Fitting a minibinder to a fimbrial protein

The binder covered a patch of strands and neighbouring loops on a fimbrial protein from Enterobacteriaceae. Much of this surface was polar, with hydrophobic and charged side chains scattered among serines and asparagines.

Target sequence: MNNRFNAIAVAIALLGISTGTAQAANTTIITVIANIVASPCTVSTETLNIDLGDIQASALEAAGSTTPWSPVNSILLTDCPAGTSSVIASFQGTPATNGDSDGYKNEGAAPTISVQLADNESTPKMLSTGKTESLNIVNKAAQVDVKARLYSSGVAAPGAVKATINVEFEYK

Starting binder, a helical design of 84 residues: SMTEEERRRRLERMMREIERYIEENPDFIEELLRFIRKGDPSKAYLMAVMRVARQNPDFDTSYDEEEIRLMGRKLKEFVERLQQ

Predicted starting complex, target first:
Amino acid sequence: MNNRFNAIAVAIALLGISTGTAQAANTTIITVIANIVASPCTVSTETLNIDLGDIQASALEAAGSTTPWSPVNSILLTDCPAGTSSVIASFQGTPATNGDSDGYKNEGAAPTISVQLADNESTPKMLSTGKTESLNIVNKAAQVDVKARLYSSGVAAPGAVKATINVEFEYK
Amino acid sequence: SMTEEERRRRLERMMREIERYIEENPDFIEELLRFIRKGDPSKAYLMAVMRVARQNPDFDTSYDEEEIRLMGRKLKEFVERLQQ
Repeated sequence: MNNRFNAIAVAIALLGISTGTAQAANTTIITVIANIVASPCTVSTETLNIDLGDIQASALEAAGSTTPWSPVNSILLTDCPAGTSSVIASFQGTPATNGDSDGYKNEGAAPTISVQLADNESTPKMLSTGKTESLNIVNKAAQVDVKARLYSSGVAAPGAVKATINVEFEYK
Repeated sequence: SMTEEERRRRLERMMREIERYIEENPDFIEELLRFIRKGDPSKAYLMAVMRVARQNPDFDTSYDEEEIRLMGRKLKEFVERLQQ
């Protein structure tokens, strides 16, 4: 009997008091955080359609064969603000599944066909998904020049070929 | 520091190089027409300048807003003559 009353009185009254200490404040700190980012250009070429026309399946019969490059096509950015010094174009799409590490997946039925995108340098840079181009700003404008072709991993089935490639712009 | 005649001769050389590029690359006409049909020949001109400058590193790309508008109109006239 006496042990129960002694334990309750000691444990409850004394142990519940020793919680944390309130801090008295004579000063306060105000932290201001901001991020200044480069202002965007206007994307004047909202869509770009590269039509390769009709391609004979015999031209894509051999594994590793490609069509000729398309004519060059341009994406124009205009009205670049004075505070923007460069533009980074980033290319995004579904990677090819036919073994073409440089290509985009054909949205059509032909499983051996992929779509390759490149810039127009003398040695074209392949613009597979995740690749970037740095664009210089000239006269408040920037431009990326691209061309496309088909790649084959083997005998091509007849049918439509399509790839959708998103170009995202980052401003520096 | 550039005289008006020197500026005019420069713009004429630039336009002739653009015209030559278009004649050699007729598929480019449709890209230019997309801007021209929207009433934006100045944008067609900017695209043409940058396209040619990629092929020719000595191509002069310096100009002002008045020159862009003028050259846009001249480019529109040239492209329209090629269409008919």

All structures and effects on binding described here came from computation, not experiment. Each mutant was compared with the parent sequence, meaning the best design up to that point.

The first mutant combined E31W, K43L, R51K and S62A. The binder's Glu31, Lys43 and Arg51 had formed hydrogen bonds to target Ser44 or Ser74, while Ser62 grazed target Asn139. It ranked far lower and could not be placed reliably on the target. Lost hydrogen bonds may have contributed, but no single change could be blamed.

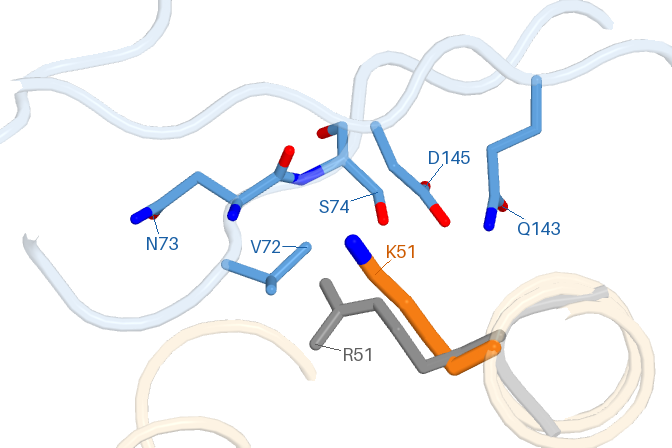
R51K overlaid on the parent's pose, with the old side chain gray, the new one orange and target residues, including Val72, Ser74 and Asp145, blue. Dashes in these pictures mark polar contacts in a single prediction; only those that persist from model to model count as bonds in the text.

R51K returned alongside D27F, L46I and R54E. Binder Asp27 had rested on target Pro71, Leu46 had made only glancing contacts, and both arginines had formed salt bridges with target Asp145. Binding was predicted to weaken sharply. Lys51 kept its bridge, but Glu54 put a negative charge beside that aspartate, making repulsion a plausible cause.

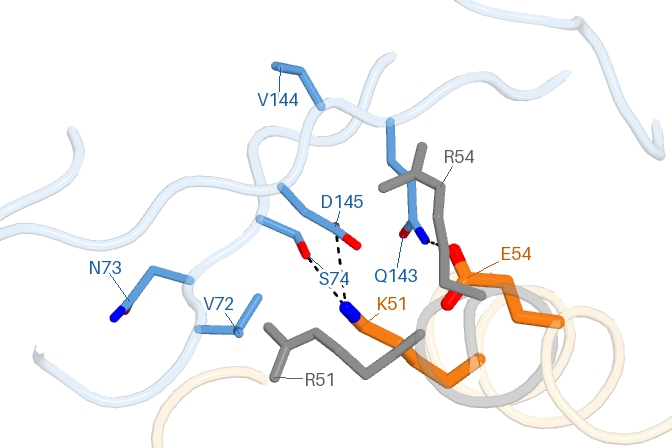
R51K and R54E beside target Ser74, Gln143 and Asp145.

E31D shortened a side chain that lay against target Asn73 and bonded to the backbone of target Ser74. This mutant underperformed in silico. Asp31 kept both contacts, so the reason was unclear, although binder Lys43 lost its hydrogen bond to target Ser44.

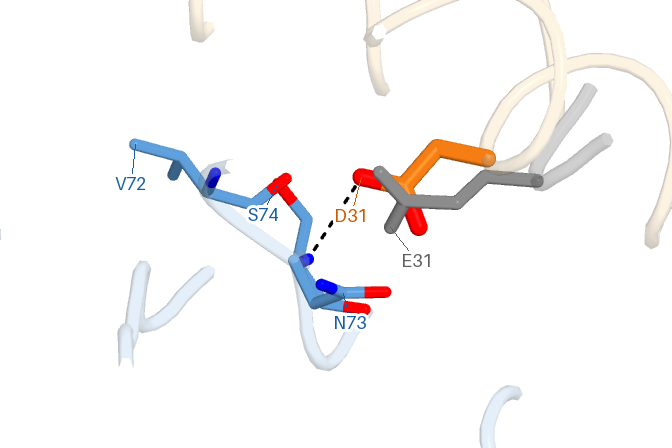
E31D with target Val72, Asn73 and Ser74.

Next, E31D was joined by F35E, K43R and Y63I. Binder Phe35 and Lys43 had covered target Ser44 and Leu76, and Tyr63 had leaned on target Asn139. The result was expected to be a much weaker binder. Glu35 and Arg43 both hydrogen-bonded to the serine, but a carboxylate now sat against the leucine and binder Arg54 lost its salt bridge, either of which could have been costly.

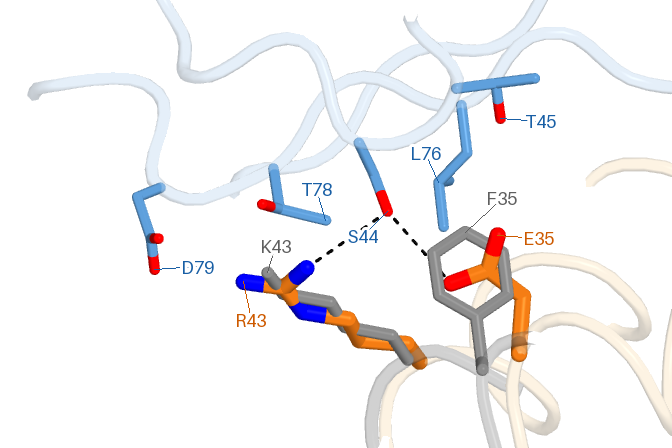
K43R and F35E near target Ser44, Leu76 and Thr78.

Y63K replaced the loop tyrosine lying on target Asn139. It was predicted to strengthen binding and entered the parent sequence. Lys63 hardly reached the asparagine, so the contacts did not explain the gain.

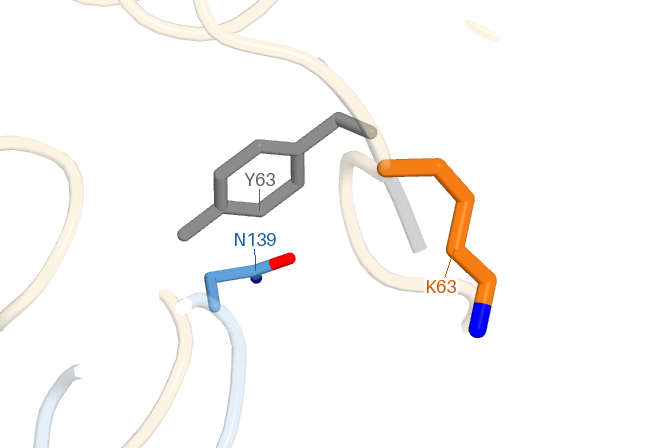
Y63K next to target Asn139.

R51L removed an arginine in the binder's third helix that touched target Val72, hydrogen-bonded to Ser74 and paired with Asp145. The mutant ranked far lower, with no dependable binding position. Leucine offers neither charge nor side-chain hydrogen bonds, which this polar site probably needed.

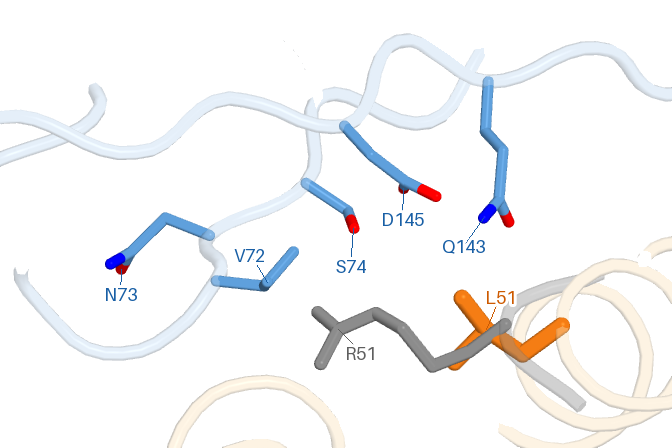
R51L facing target Val72, Ser74 and Asp145.

K43A, M47L, M50N and R54A all fell along that helix. In the parent's model, the old residues met target Ser44, Ser74, Ala141 through Gln143, and Glu121, respectively. The combination underperformed heavily in silico and gave no trustworthy complex, perhaps because so much of the contact face was altered at once.

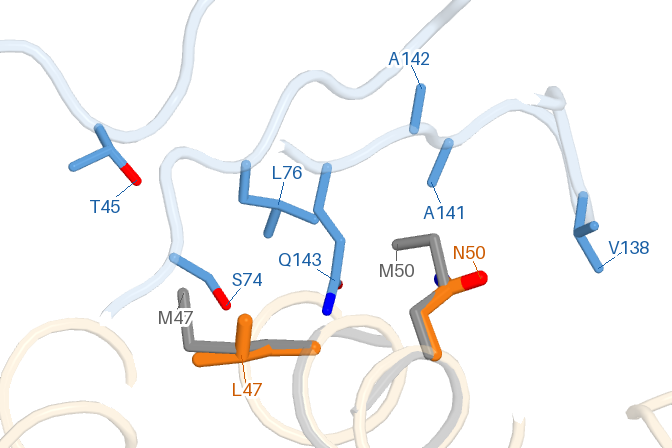
M50N and M47L among target Ser74, Leu76, Ala141 and Gln143.

M50F put an aromatic ring where methionine had lain across target Ala141, Ala142 and Gln143. Expected to be a stronger binder, this mutant became the parent sequence. Phe50 kept those contacts and also reached target Leu76 and Val138, suggesting that the broad ring filled a hydrophobic patch more completely.

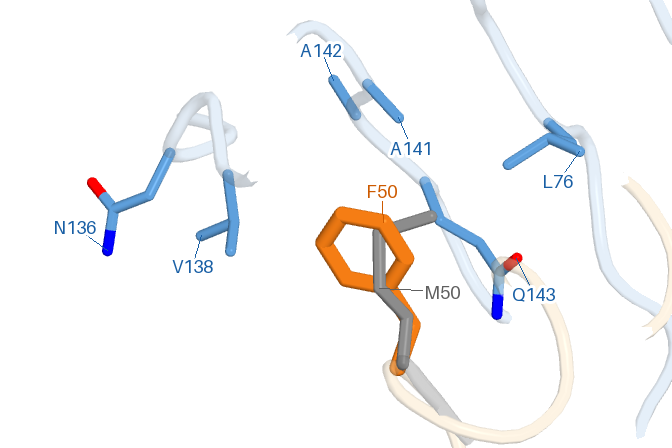
M50F amid target Leu76, Val138, Ala141 and Gln143.

F50V then exchanged the ring spanning that patch for a small, branched side chain. Predicted binding weakened greatly. Val50 still met target Ala141 and Gln143 but lost Leu76, Val138 and Ala142, so hydrophobicity without reach seemed insufficient.

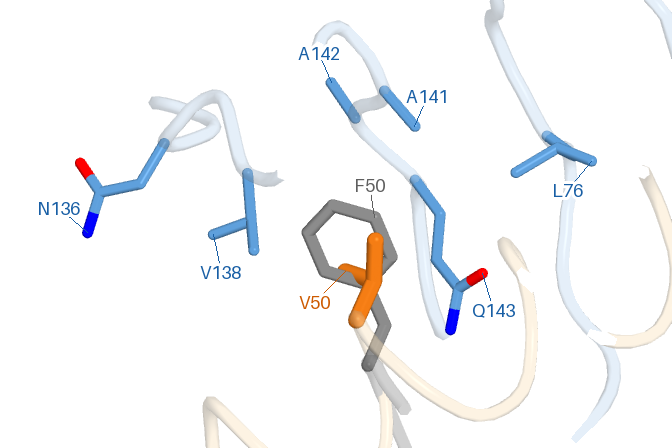
F50V with target Leu76, Val138, Ala141 and Gln143.

Another mutant carried E31Q, R54H, T61V and K63A. Binder Glu31 had bonded to target Ser74, Arg54 had paired with target Asp145, and Thr61 had touched target Val138, while Lys63 had no lasting partner. It outperformed the parent in silico, and all four changes were kept. Gln31 bonded to the backbones of target Val72 and Ser74, His54 to that of target Asn120, and the Val61 backbone to target Asn139, which Ala63 only brushed. The new hydrogen bonds may have helped, though no change was tested alone.

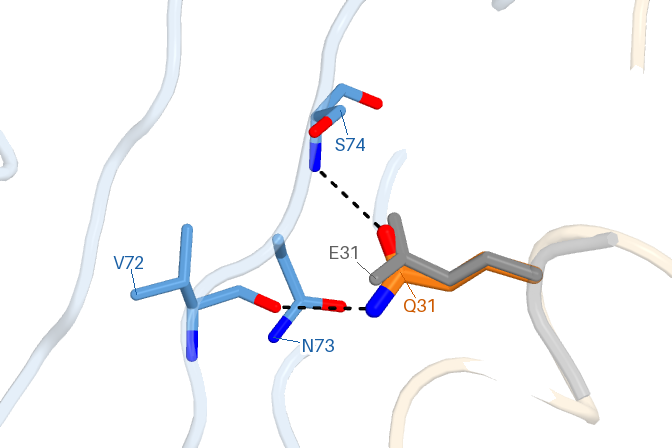
E31Q alongside target Val72, Asn73 and Ser74.

A53Y enlarged a binder residue with no consistent target contact. The ranking barely moved, and the change was not kept. Tyr53 found no steady partner either, which probably explained the indifference.

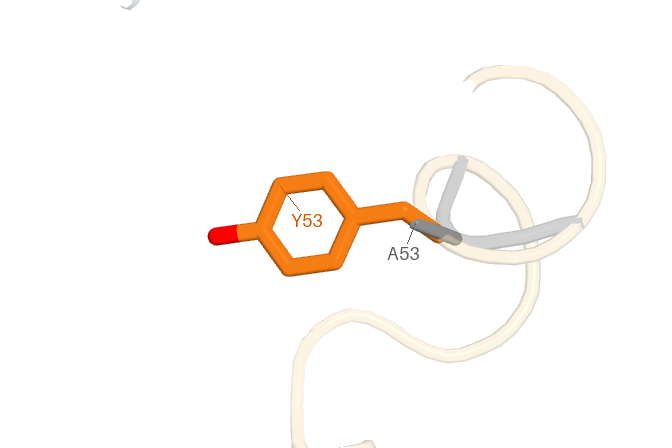
A53Y, with no target residue near enough to show.

R34M, M47S, F50W and R51N came together. Binder Arg34 had merely skimmed target Leu48, but Met47 and Phe50 had covered target Leu76, and Arg51 had held target Asp145. This was expected to be a far weaker binder, and its placement was uncertain. Losing the arginine was a reasonable suspect, so tryptophan at position 50 could not be judged separately.

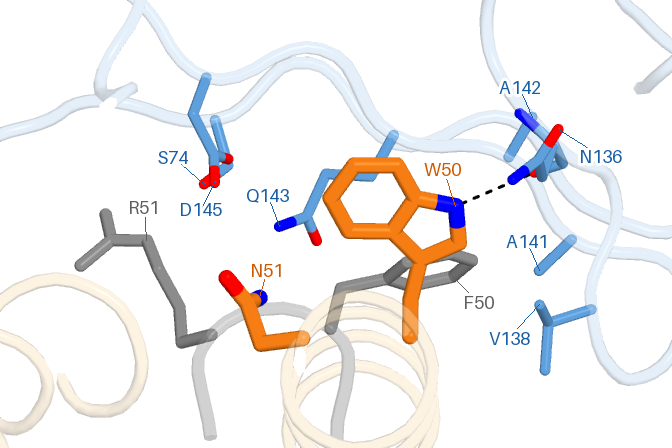
F50W and R51N near target Ser74, Val138, Gln143 and Asp145.

Q31R, L46S, M47L and R51E replaced binder residues that had gripped the target from Val72 to Leu76, with Arg51 also reaching target Asp145. The mutant ranked far lower, and no convincing complex emerged. Glu51 may have repelled the aspartate, while Ser46 would have offered the leucine less hydrophobic cover.

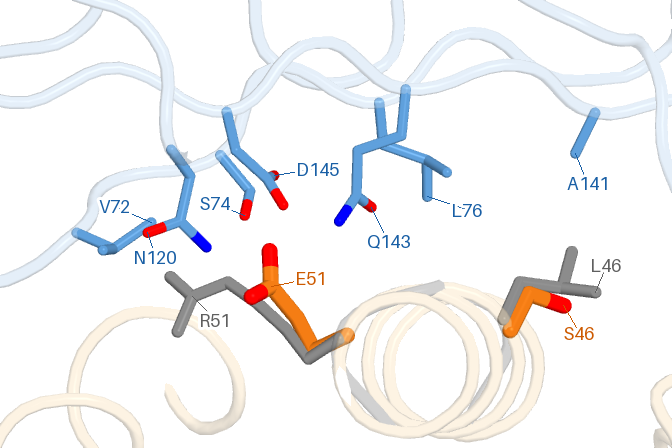
R51E and L46S overlaid on the parent's pose, near target Ser74, Leu76 and Asp145.

D40E lengthened a binder loop residue that had no regular contact with the target. Predicted binding was essentially unchanged, and the parent stayed. Glu40 carried the same charge and likewise remained unengaged.

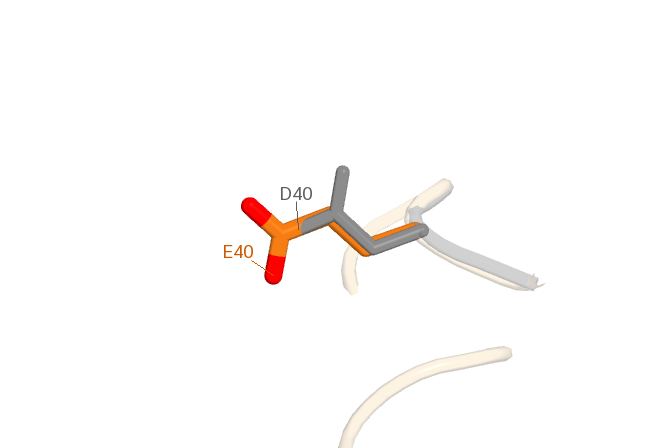
D40E, with no target residue within drawing range.

S62A, now alone, removed a hydroxyl from a loop residue that grazed target Asn139. It ranked about level and was set aside. Ala62 made similarly slight contact, and a new backbone hydrogen bond from binder Ala63 to that asparagine apparently added little.

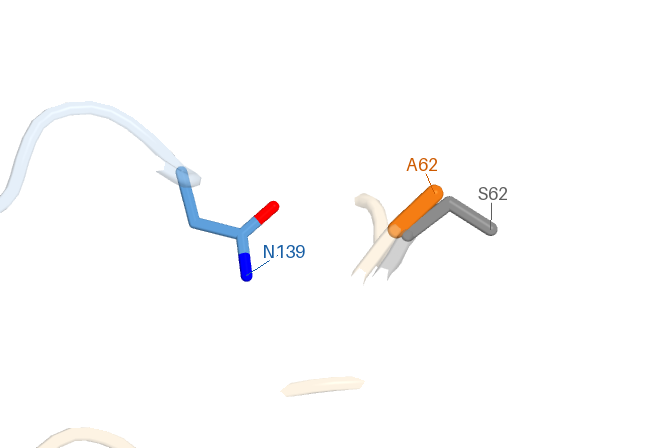
S62A beside target Asn139.

M47L, A53H, H54K and A63Y were then combined. Binder Met47 had contacted target Ser74, Leu76 and Gln143, and His54 had bonded to target Asn120, while the alanines touched little or nothing. The mutant underperformed badly in silico. Tyr63 settled against target Asn139 and His53 stayed clear, but Leu47 and Lys54 made only faint contacts, and Phe50 lost target Leu76. A looser fit along the third helix seemed likely.

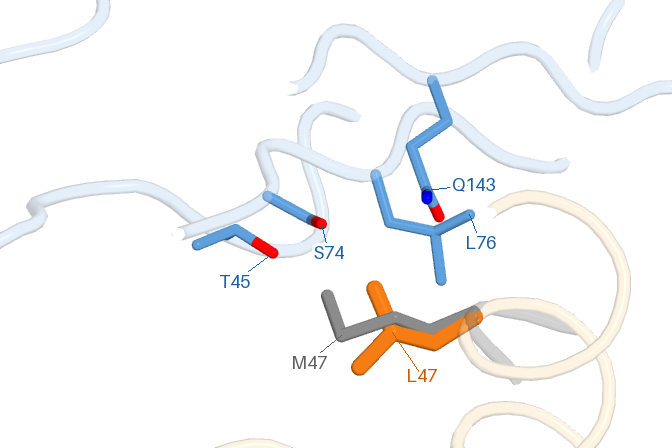
M47L among target Thr45, Ser74, Leu76 and Gln143.

E65D shortened the binder's salt-bridge partner for target Lys140. It performed about as well as the parent in silico and was not adopted. Asp65 scarcely reached the lysine, implying that this bridge contributed little.

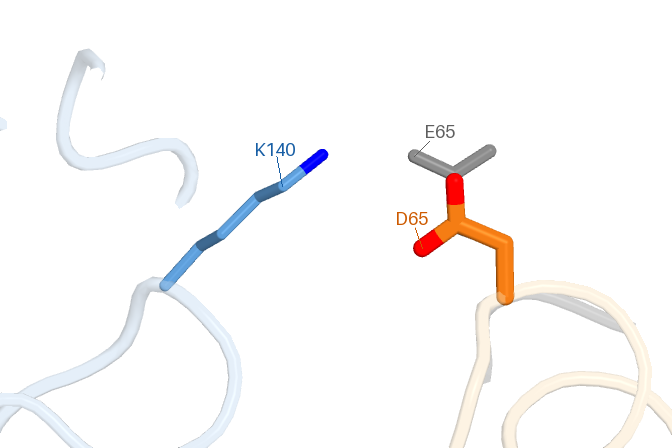
E65D opposite target Lys140.

Q31S, F35T, L46M and F50S altered the glutamine bonded to target Val72 and Ser74, along with binder residues clustered around target Leu76. The changes were predicted to weaken binding severely, leaving no reliable docked structure. Trading both aromatic rings for small polar groups probably stripped away much of the hydrophobic contact.

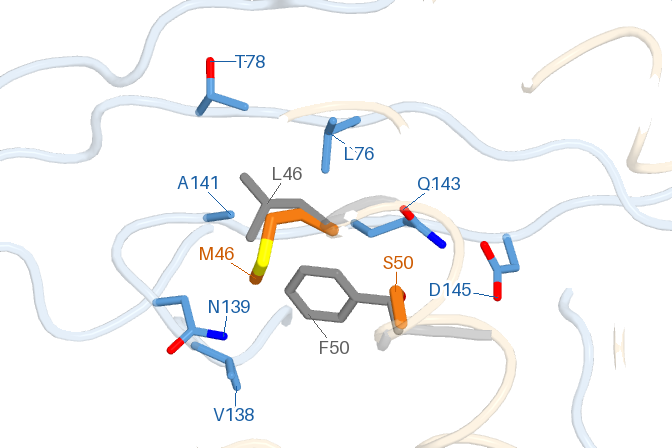
F50S and L46M overlaid on the parent's pose, near target Leu76, Val138 and Ala141.

The best design carried E31Q, M50F, R54H, T61V and Y63A, the last by way of lysine. It ranked far higher than the start, and its interface was modelled with confidence.

Final sequence: SMTEEERRRRLERMMREIERYIEENPDFIEQLLRFIRKGDPSKAYLMAVFRVAHQNPDFDVSADEEEIRLMGRKLKEFVERLQQ

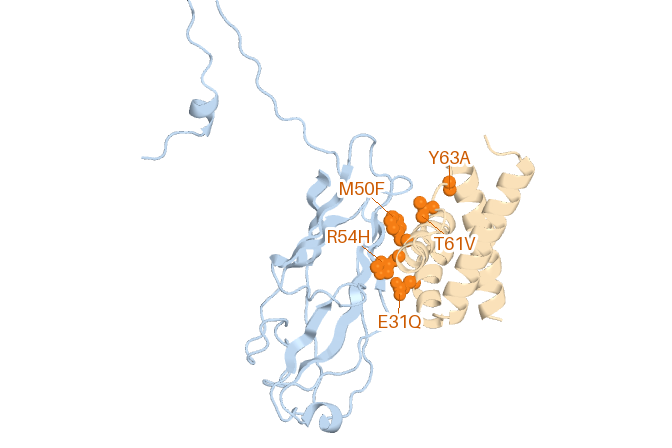
The final complex, with the target pale blue, the binder pale orange and side chains that differ from the start as orange spheres.

Overall, the predictions favored hydrophobic cover over target Leu76, supplied by binder Phe35, Leu46, Met47 and Phe50. Position 50 gave the clearest lesson: phenylalanine, which reached both target Leu76 and Val138, ranked above methionine and far above valine. Next to it, they favored Arg51, whose long, positive side chain engaged target Val72, Ser74 and Asp145.

Around that core, the preferred design used binder Gln31 and His54 to bond to the target's backbone, and Lys43 to reach target Ser44, though their separate contributions were unresolved. Binder positions 40, 53, 62 and 65 tolerated the single changes tried. The predictions argued against aspartate at binder position 31, a small side chain at 50 or leucine at 51 and, less certainly, against replacing Met47 or placing negative charge beside target Leu76 or Asp145.